# Nanobody variants against a bacterial DUF488 domain-containing protein

Target sequence: MDIRCKRIYEHPAPLDGHRVLVDRLWPRGIRRTEAQLELWLPEIAPSNELRRWFAHEPQRFDEFTQRYRLELAGQAERLGQLRALAETGTLTLLYATRDDRRNNACVLADQLRASECRKS

Starting nanobody, numbered sequentially along the chain: QWQLVESGGGLVQAGGSLRLSCTASGFPVSKNYMGWYRQTAGNEREWVAFILREGFTNYADSVKGRFTISRDNAKNTVYLQMNSLKPEDTAVYYCATKFRRGGETYLYWGQGTPVTVSS

Folding the sequences together gives this model.
């Protein structure tokens, strides 16, 4: 599967494939019409409690990752939907935060890739 | 060789309904991403709806609750049922599939079918 992470503030490109927003909150300054989304899936995002606790503090990212993966364990249906999109083309997970490595989209991408190997 | 042929477009009054059809040749709609897109004059094409092989569907916010994508695998055809049409829905509607080649994803388009919604 080709799964990518991209800031929603970067210009949409045809190579993005399936554009899916995976943040719970709609990003400030982006109109719905200009986002060019195929799916907004706020339900896959970290819980409000976890998001507020993390507050984008880099030192909390390891624990954030562990806790978010536990939340994702209850999201089989939505993970299945994202995998189904990734089977038909590039899946680009969009996020708003400026940290391009320590964010929810990157954790989710790793989770989607890891489950691909379980059944081979 | 692949072919996508859209039909069913036309002139309809606001509040009315229209059903678009997209018949595919050369590949099964049942095993591929199938999407509807639309384009107004002077603008880029915008995504409207998709259907995946397992029946997962989604819709753009502007059409959610009014449009329904479906397919008939025996006829190798995808449909877009458009209800409660608004003048803002006026566009050329395109059927499309996505495919992967060389690690990249490409869109393959039909020729389009025009829809005009009058007030």
């Amino acid at each position: 599967m080709d799964i990518r992470c991209k800031r929603i503030y970067e210009h949409p490109a045809p190579l993005d494939g399936h554009r899916v927003l995976v943040d719970r909150l709609w990003p400030r300054g982006i109109r719905r019409t200009e986002a060019q989304l195929e799916l907004w899936l706020p339900e896959i995002a970290p819980s409000n409690e976890l998001r507020r606790w993390f507050a984008h503090e880099p030192q909390r990212f390891d624990e954030f990752t562990q806790r978010y993966r536990l939340e994702l364990a209850g999201q089989a249906e939505r993970l299945g939907q994202l995998r189904a999109l990734a089977e038909t083309g590039t899946l680009t997970l969009l996020y708003a935060t400026r940290d391009d490595r320590r964010n929810n989209a990157c954790v989710l991408a790793d989770q989607l890739r890891a489950s691909e190997c379980r059944k081979s | 060789q692949w072919q996508l042929v859209e039909s069913g477009g036309g002139l309809v009054q606001a509040g009315g309904s229209l059903r678009l059809s997209c018949t595919a040749s050369g590949f099964p709609v049942s095993k591929n991403y199938m999407g509807w897109y639309r384009q107004t004059a002077g603008n880029e094409r915008e995504w409207v709806a998709f259907i995946l092989r397992e029946g997962f569907t989604n819709y753009a916010d502007s059409v959610k609750g009014r449009f329904t994508i479906s397919r008939d695998n025996a006829k190798n055809t995808v449909y877009l049922q458009m209800n409660s049409l608004k003048p803002e829905d006026t566009a050329v509607y395109y059927c499309a599939t996505k495919f992967r080649r060389g690690g990249e994803t490409y869109l393959y388009w039909g020729q389009g079918t025009p829809v005009t919604v009058s007030s």

All structures and binding effects described here are computed predictions, and none has been measured.

## The CDRs facing target H18, E38 and L85

Problem: The first mutant carries Y33->L in the binder's CDR1. How does it compare with the starting design?

Solution: The modelled interaction gets much weaker, so the starting design remains the current lead. Y33 rests against target H18, E38 and T88 and hydrogen-bonds to E38. The mutant has no reliably predicted binding position, perhaps because leucine offers neither the flat ring nor the hydroxyl.

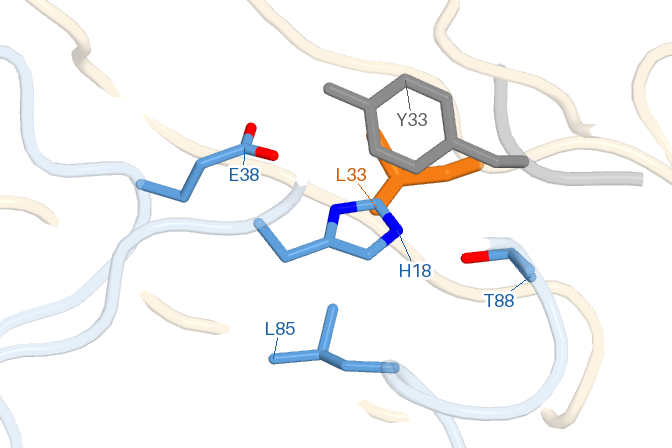
Y33->L beside target H18, E38, L85 and T88, with the old side chain gray, the new one orange and target residues blue. The close-ups each come from a single predicted structure, whose polar contacts are dashed; the text follows the consensus of the predictions, so the two can differ.

Problem: What happens when K98->R exchanges one positive side chain for another in CDR3?

Solution: The edit is predicted to be advantageous, and this mutant becomes the current lead. K98 touches and hydrogen-bonds to target H18 and forms a salt bridge with E38. R98 gives up the hydrogen bond, keeps the salt bridge and lies against both G17 and H18. Its broad guanidinium group may cover this patch better.

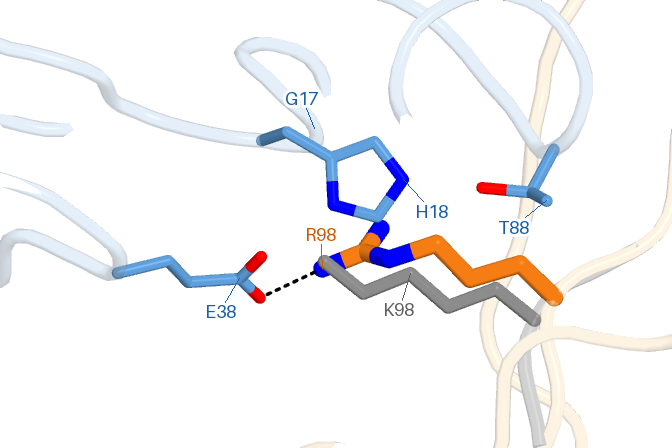
K98->R with target G17, H18, E38 and T88.

Problem: With R98 in place, how does the binder respond to L52->Y in CDR2?

Solution: Predicted binding falls sharply, and the edit is dropped. L52 sits against A84 and L85 on a target helix, whereas the tyrosine mutant cannot be placed with confidence. A large ring with a polar tip probably fits poorly against this nonpolar surface.

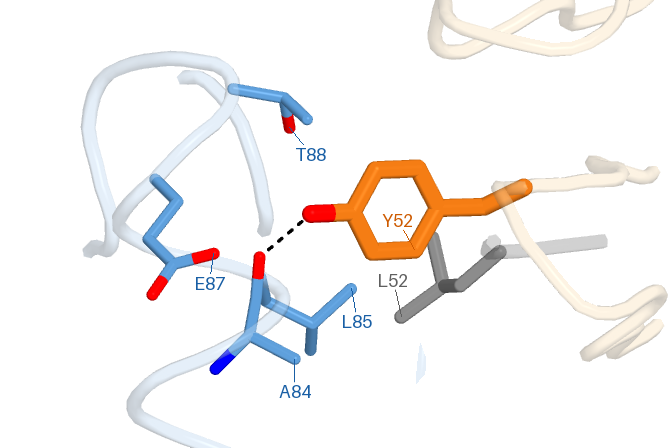
L52->Y with target A84, L85, E87 and T88.

Problem: R98->N puts a short, neutral amide in CDR3. What follows?

Solution: This edit is predicted to be severely damaging, so R98 stays. Arginine reaches target G17, H18 and E38, but no dependable complex emerges with asparagine. Lost reach, lost charge or both could be responsible.

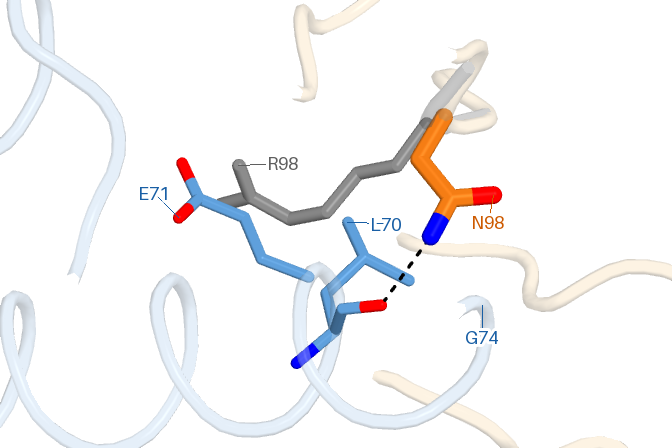
R98->N with target L70, E71 and G74, the old binder superimposed on the new placement.

Problem: How does the binder fare with L52->V, a smaller, branched hydrophobic residue?

Solution: The modelled interaction gets stronger, and V52 joins R98 in the current lead. Where leucine presses against target A84 and L85, valine only grazes those residues and T88. Meanwhile, binder F56 gains packing against target L85. The smaller side chain may let the rest of CDR2 settle more comfortably on the helix.

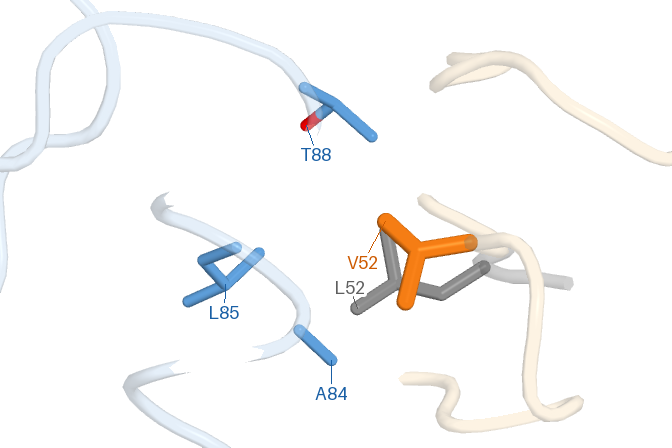
L52->V with target A84, L85 and T88.

## The backbone and side chain of target E38

Problem: What is the effect of N58->Y, which adds an aromatic ring to CDR2?

Solution: Binding is predicted to be far weaker, and N58 is retained. Its amide hydrogen-bonds to the backbone of target E38, while the mutant's binding position is uncertain. Backbone hydrogen bonds demand a particular distance and angle, which the much longer tyrosine is unlikely to reproduce.

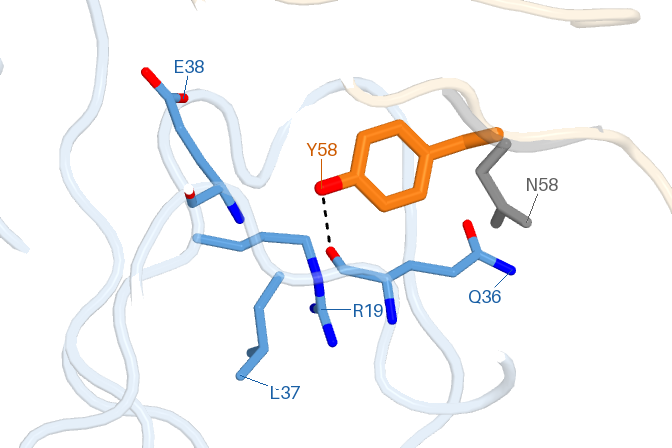
N58->Y with target R19, Q36, L37 and E38, the old binder overlaid on the new placement.

Problem: Y33->T gives CDR1 a hydroxyl on a small side chain. How does this mutant compare?

Solution: Its modelled interaction is much weaker, leaving the current lead unchanged. No trustworthy arrangement replaces the contacts of Y33 with target H18, E38 and T88. Threonine presumably holds its hydroxyl too near the backbone to reach E38, and it has no ring to spread across the surface.

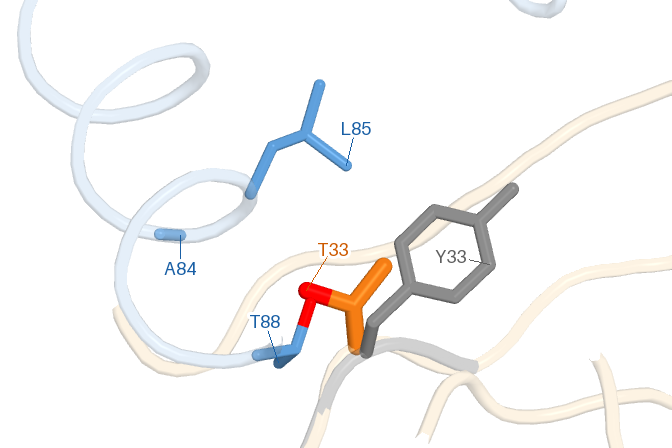
Y33->T with target A84, L85 and T88, the old binder aligned to the new placement.

Problem: What does R98->Y, a large but uncharged replacement in CDR3, do?

Solution: It is predicted to be highly damaging and is discarded. The packing of R98 against target G17 and H18 and its salt bridge to E38 give way to an unreliable model. Since asparagine fails too, the position seems to prefer a long, flexible, positive side chain.

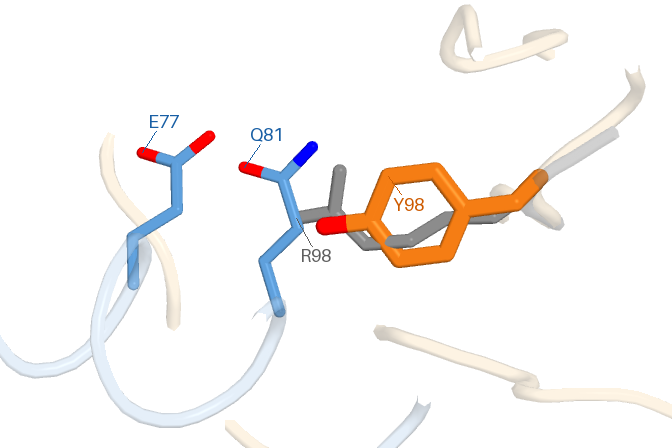
R98->Y with target E77 and Q81, the old binder superimposed on the new placement.

Problem: F50->M trades one hydrophobic residue for another in CDR2. What is the result?

Solution: The modelled interaction weakens greatly, so F50 stays. Its ring lies against target E38 and L85, and the methionine mutant finds no convincing fit. Hydrophobicity alone appears insufficient here, as a flexible chain may lack the shape that a rigid ring supplies.

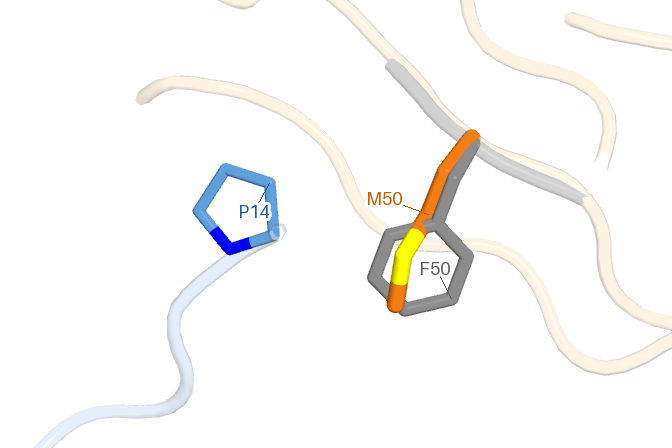
F50->M with target P14, the old binder overlaid on the new placement.

Problem: How does an acidic residue in CDR1, through Y33->D, affect the design?

Solution: A large loss of binding is predicted, and the edit is rejected. Tyrosine contacts target H18, E38 and T88, but the mutant's contacts cannot be assigned reliably. Aspartate might repel E38, although neutral leucine and threonine also fail, making the loss of tyrosine itself the simpler explanation.

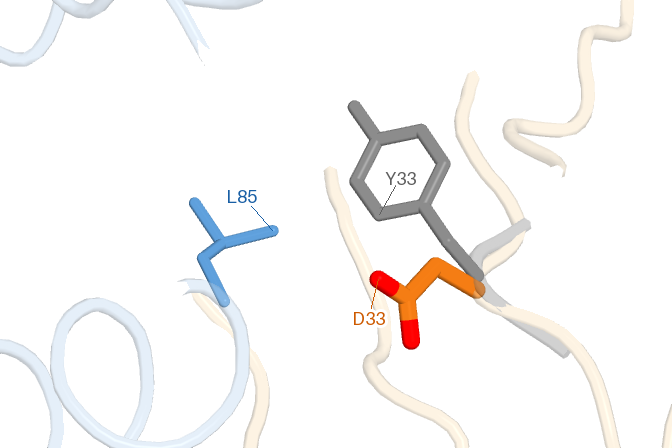
Y33->D with target L85, the old binder aligned to the new placement.

## The target helix and loop from Q81 to T90

Problem: T105->H introduces an imidazole ring into CDR3. Which way does the prediction move?

Solution: The modelled interaction gets weaker, and the current lead keeps T105. Threonine sits against target G89 and hydrogen-bonds to T90, including its backbone, whereas histidine only brushes both. Binder R98 also loses contact with target G17, and binder E104 loses its salt bridge to target R4 and its packing against L15. The bulkier ring may displace CDR3.

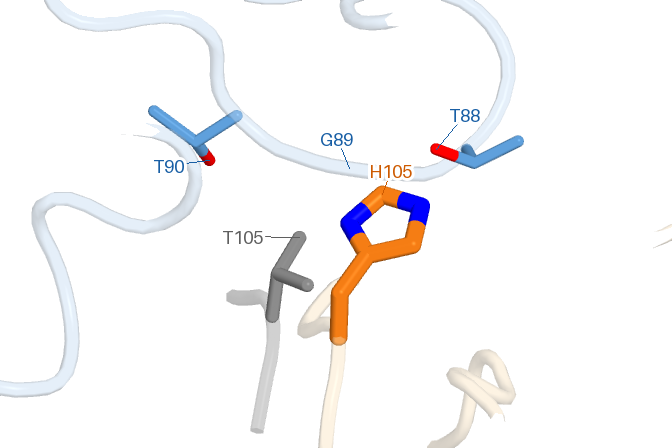
T105->H with target T88, G89 and T90.

Problem: What comes of F56->Q, which places a polar amide in CDR2?

Solution: The edit is predicted to be very damaging and is not kept. F56 nestles against target L39, Q81 and L85, while the glutamine mutant has no well-defined binding position. The target's leucines probably need a broad nonpolar partner.

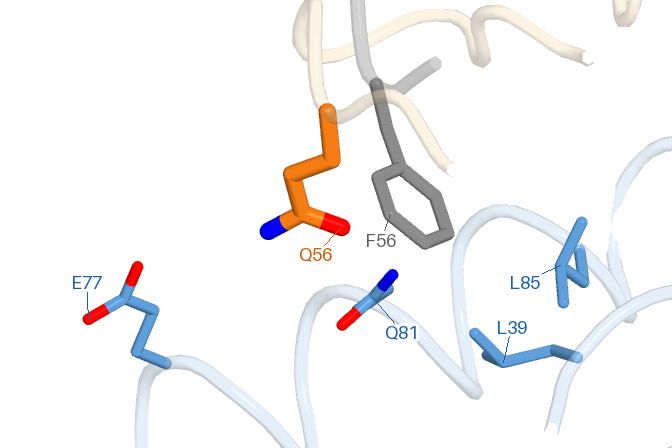
F56->Q with target L39, E77, Q81 and L85.

Problem: Y33->L appears again, now in a binder carrying V52 and R98. How does it fare in this setting?

Solution: Once more the modelled interaction is far weaker, and Y33 remains. With its packing against target H18, E38 and T88 and its hydrogen bond to E38 removed, no credible complex is predicted. The edits carried forward do not appear to reduce the dependence on tyrosine.

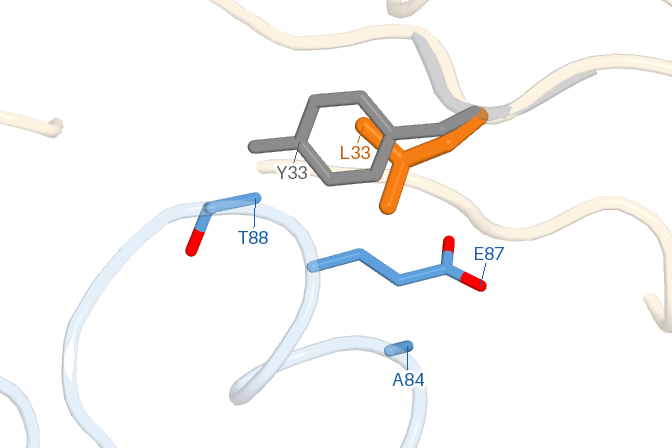
Y33->L with target A84, E87 and T88, the old binder superimposed on the new placement.

Problem: T105->S removes a methyl group from CDR3. What is the outcome?

Solution: The edit is predicted to be advantageous and enters the current lead. Serine still sits against target G89 but lacks threonine's hydrogen bonds to T90, and binder R98 loses its salt bridge to target E38. These contacts do not explain the gain, though the contrast with histidine suggests that a small residue suits this spot.

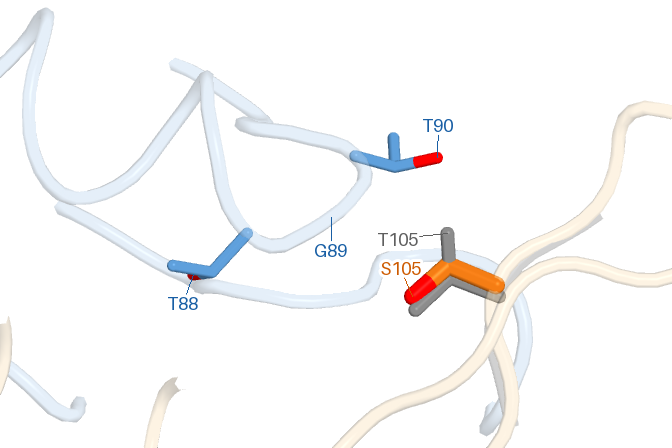
T105->S with target T88, G89 and T90.

Problem: With S105 adopted, what happens when R53->G removes a CDR2 side chain altogether?

Solution: The modelled interaction gets stronger, making this mutant the current lead. R53 leans on target A84 and forms a salt bridge with E87, while glycine hardly reaches A84. However, neighboring binder V52 now packs against target A84 and L85. Glycine may allow a closer fit that outweighs the lost charge pair.

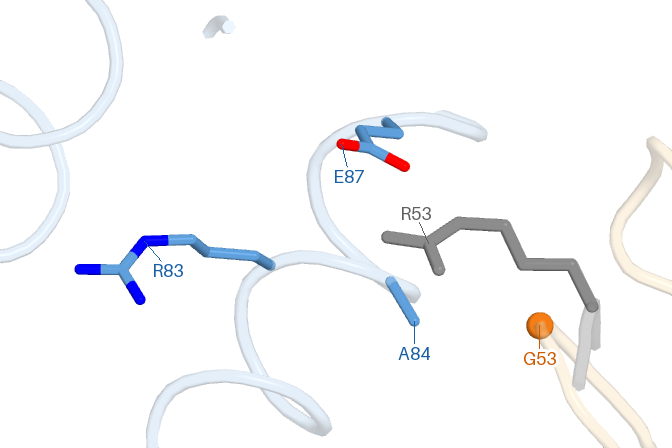
R53->G with target R83, A84 and E87.

Problem: How does G53->E, an acidic side chain at the same binder position, compare?

Solution: It is predicted to be strongly damaging, so G53 stays. Glycine's light touch on target A84 gives way to no consistent contact. Binder V52 loses its packing against target A84 and L85, as does binder Y106 against target L15. New hydrogen bonds from binder R100 to the backbone of target A86 and E87 do not compensate. Repulsion from E87 or reduced loop flexibility may shift the binder.

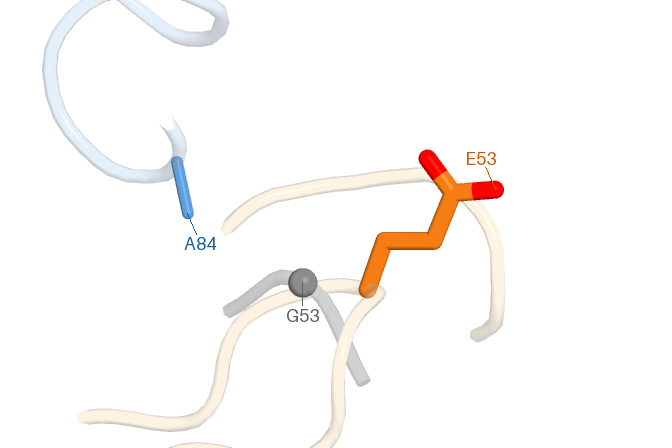
G53->E with target A84.

## The whole interface

The best design overall combines L52->V, R53->G, K98->R and T105->S. Its modelled interaction is far stronger than that of the starting design, and its interface is predicted with confidence.

Final sequence: QWQLVESGGGLVQAGGSLRLSCTASGFPVSKNYMGWYRQTAGNEREWVAFIVGEGFTNYADSVKGRFTISRDNAKNTVYLQMNSLKPEDTAVYYCATRFRRGGESYLYWGQGTPVTVSS

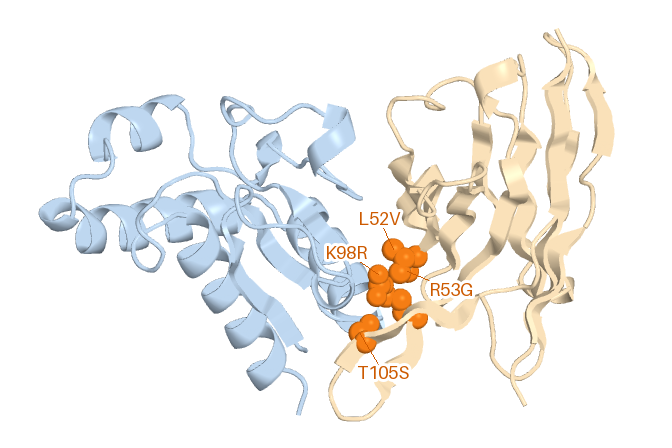
The final complex, with the target pale blue, the binder pale orange and side chains that differ from the start shown as orange spheres.

The predictions favor an aromatic core on the binder: Y33 against target H18, E38 and T88, F50 against E38 and L85, and F56 against L39, Q81 and L85. They also favor binder N58, whose short amide meets the backbone of target E38. Binder position 98 does best with a long, positive side chain, preferably arginine against target G17 and H18, even though its salt bridge does not persist.

Around this core, the models prefer small binder residues: valine at 52 and glycine at 53 beside the target helix, and serine at 105 beside target G89. Further contacts, untested by edits, join binder W47 to target L37 and E38, binder D61 to target R32, and binder Y106 to target L15. Binder E104 meets target R4 and L15 but lies near the like-charged D2.

The predictions argue against replacing the binder's core aromatics, putting bulky rings at 52, 58 or 105, using neutral residues at 98, or placing an acidic side chain at 53.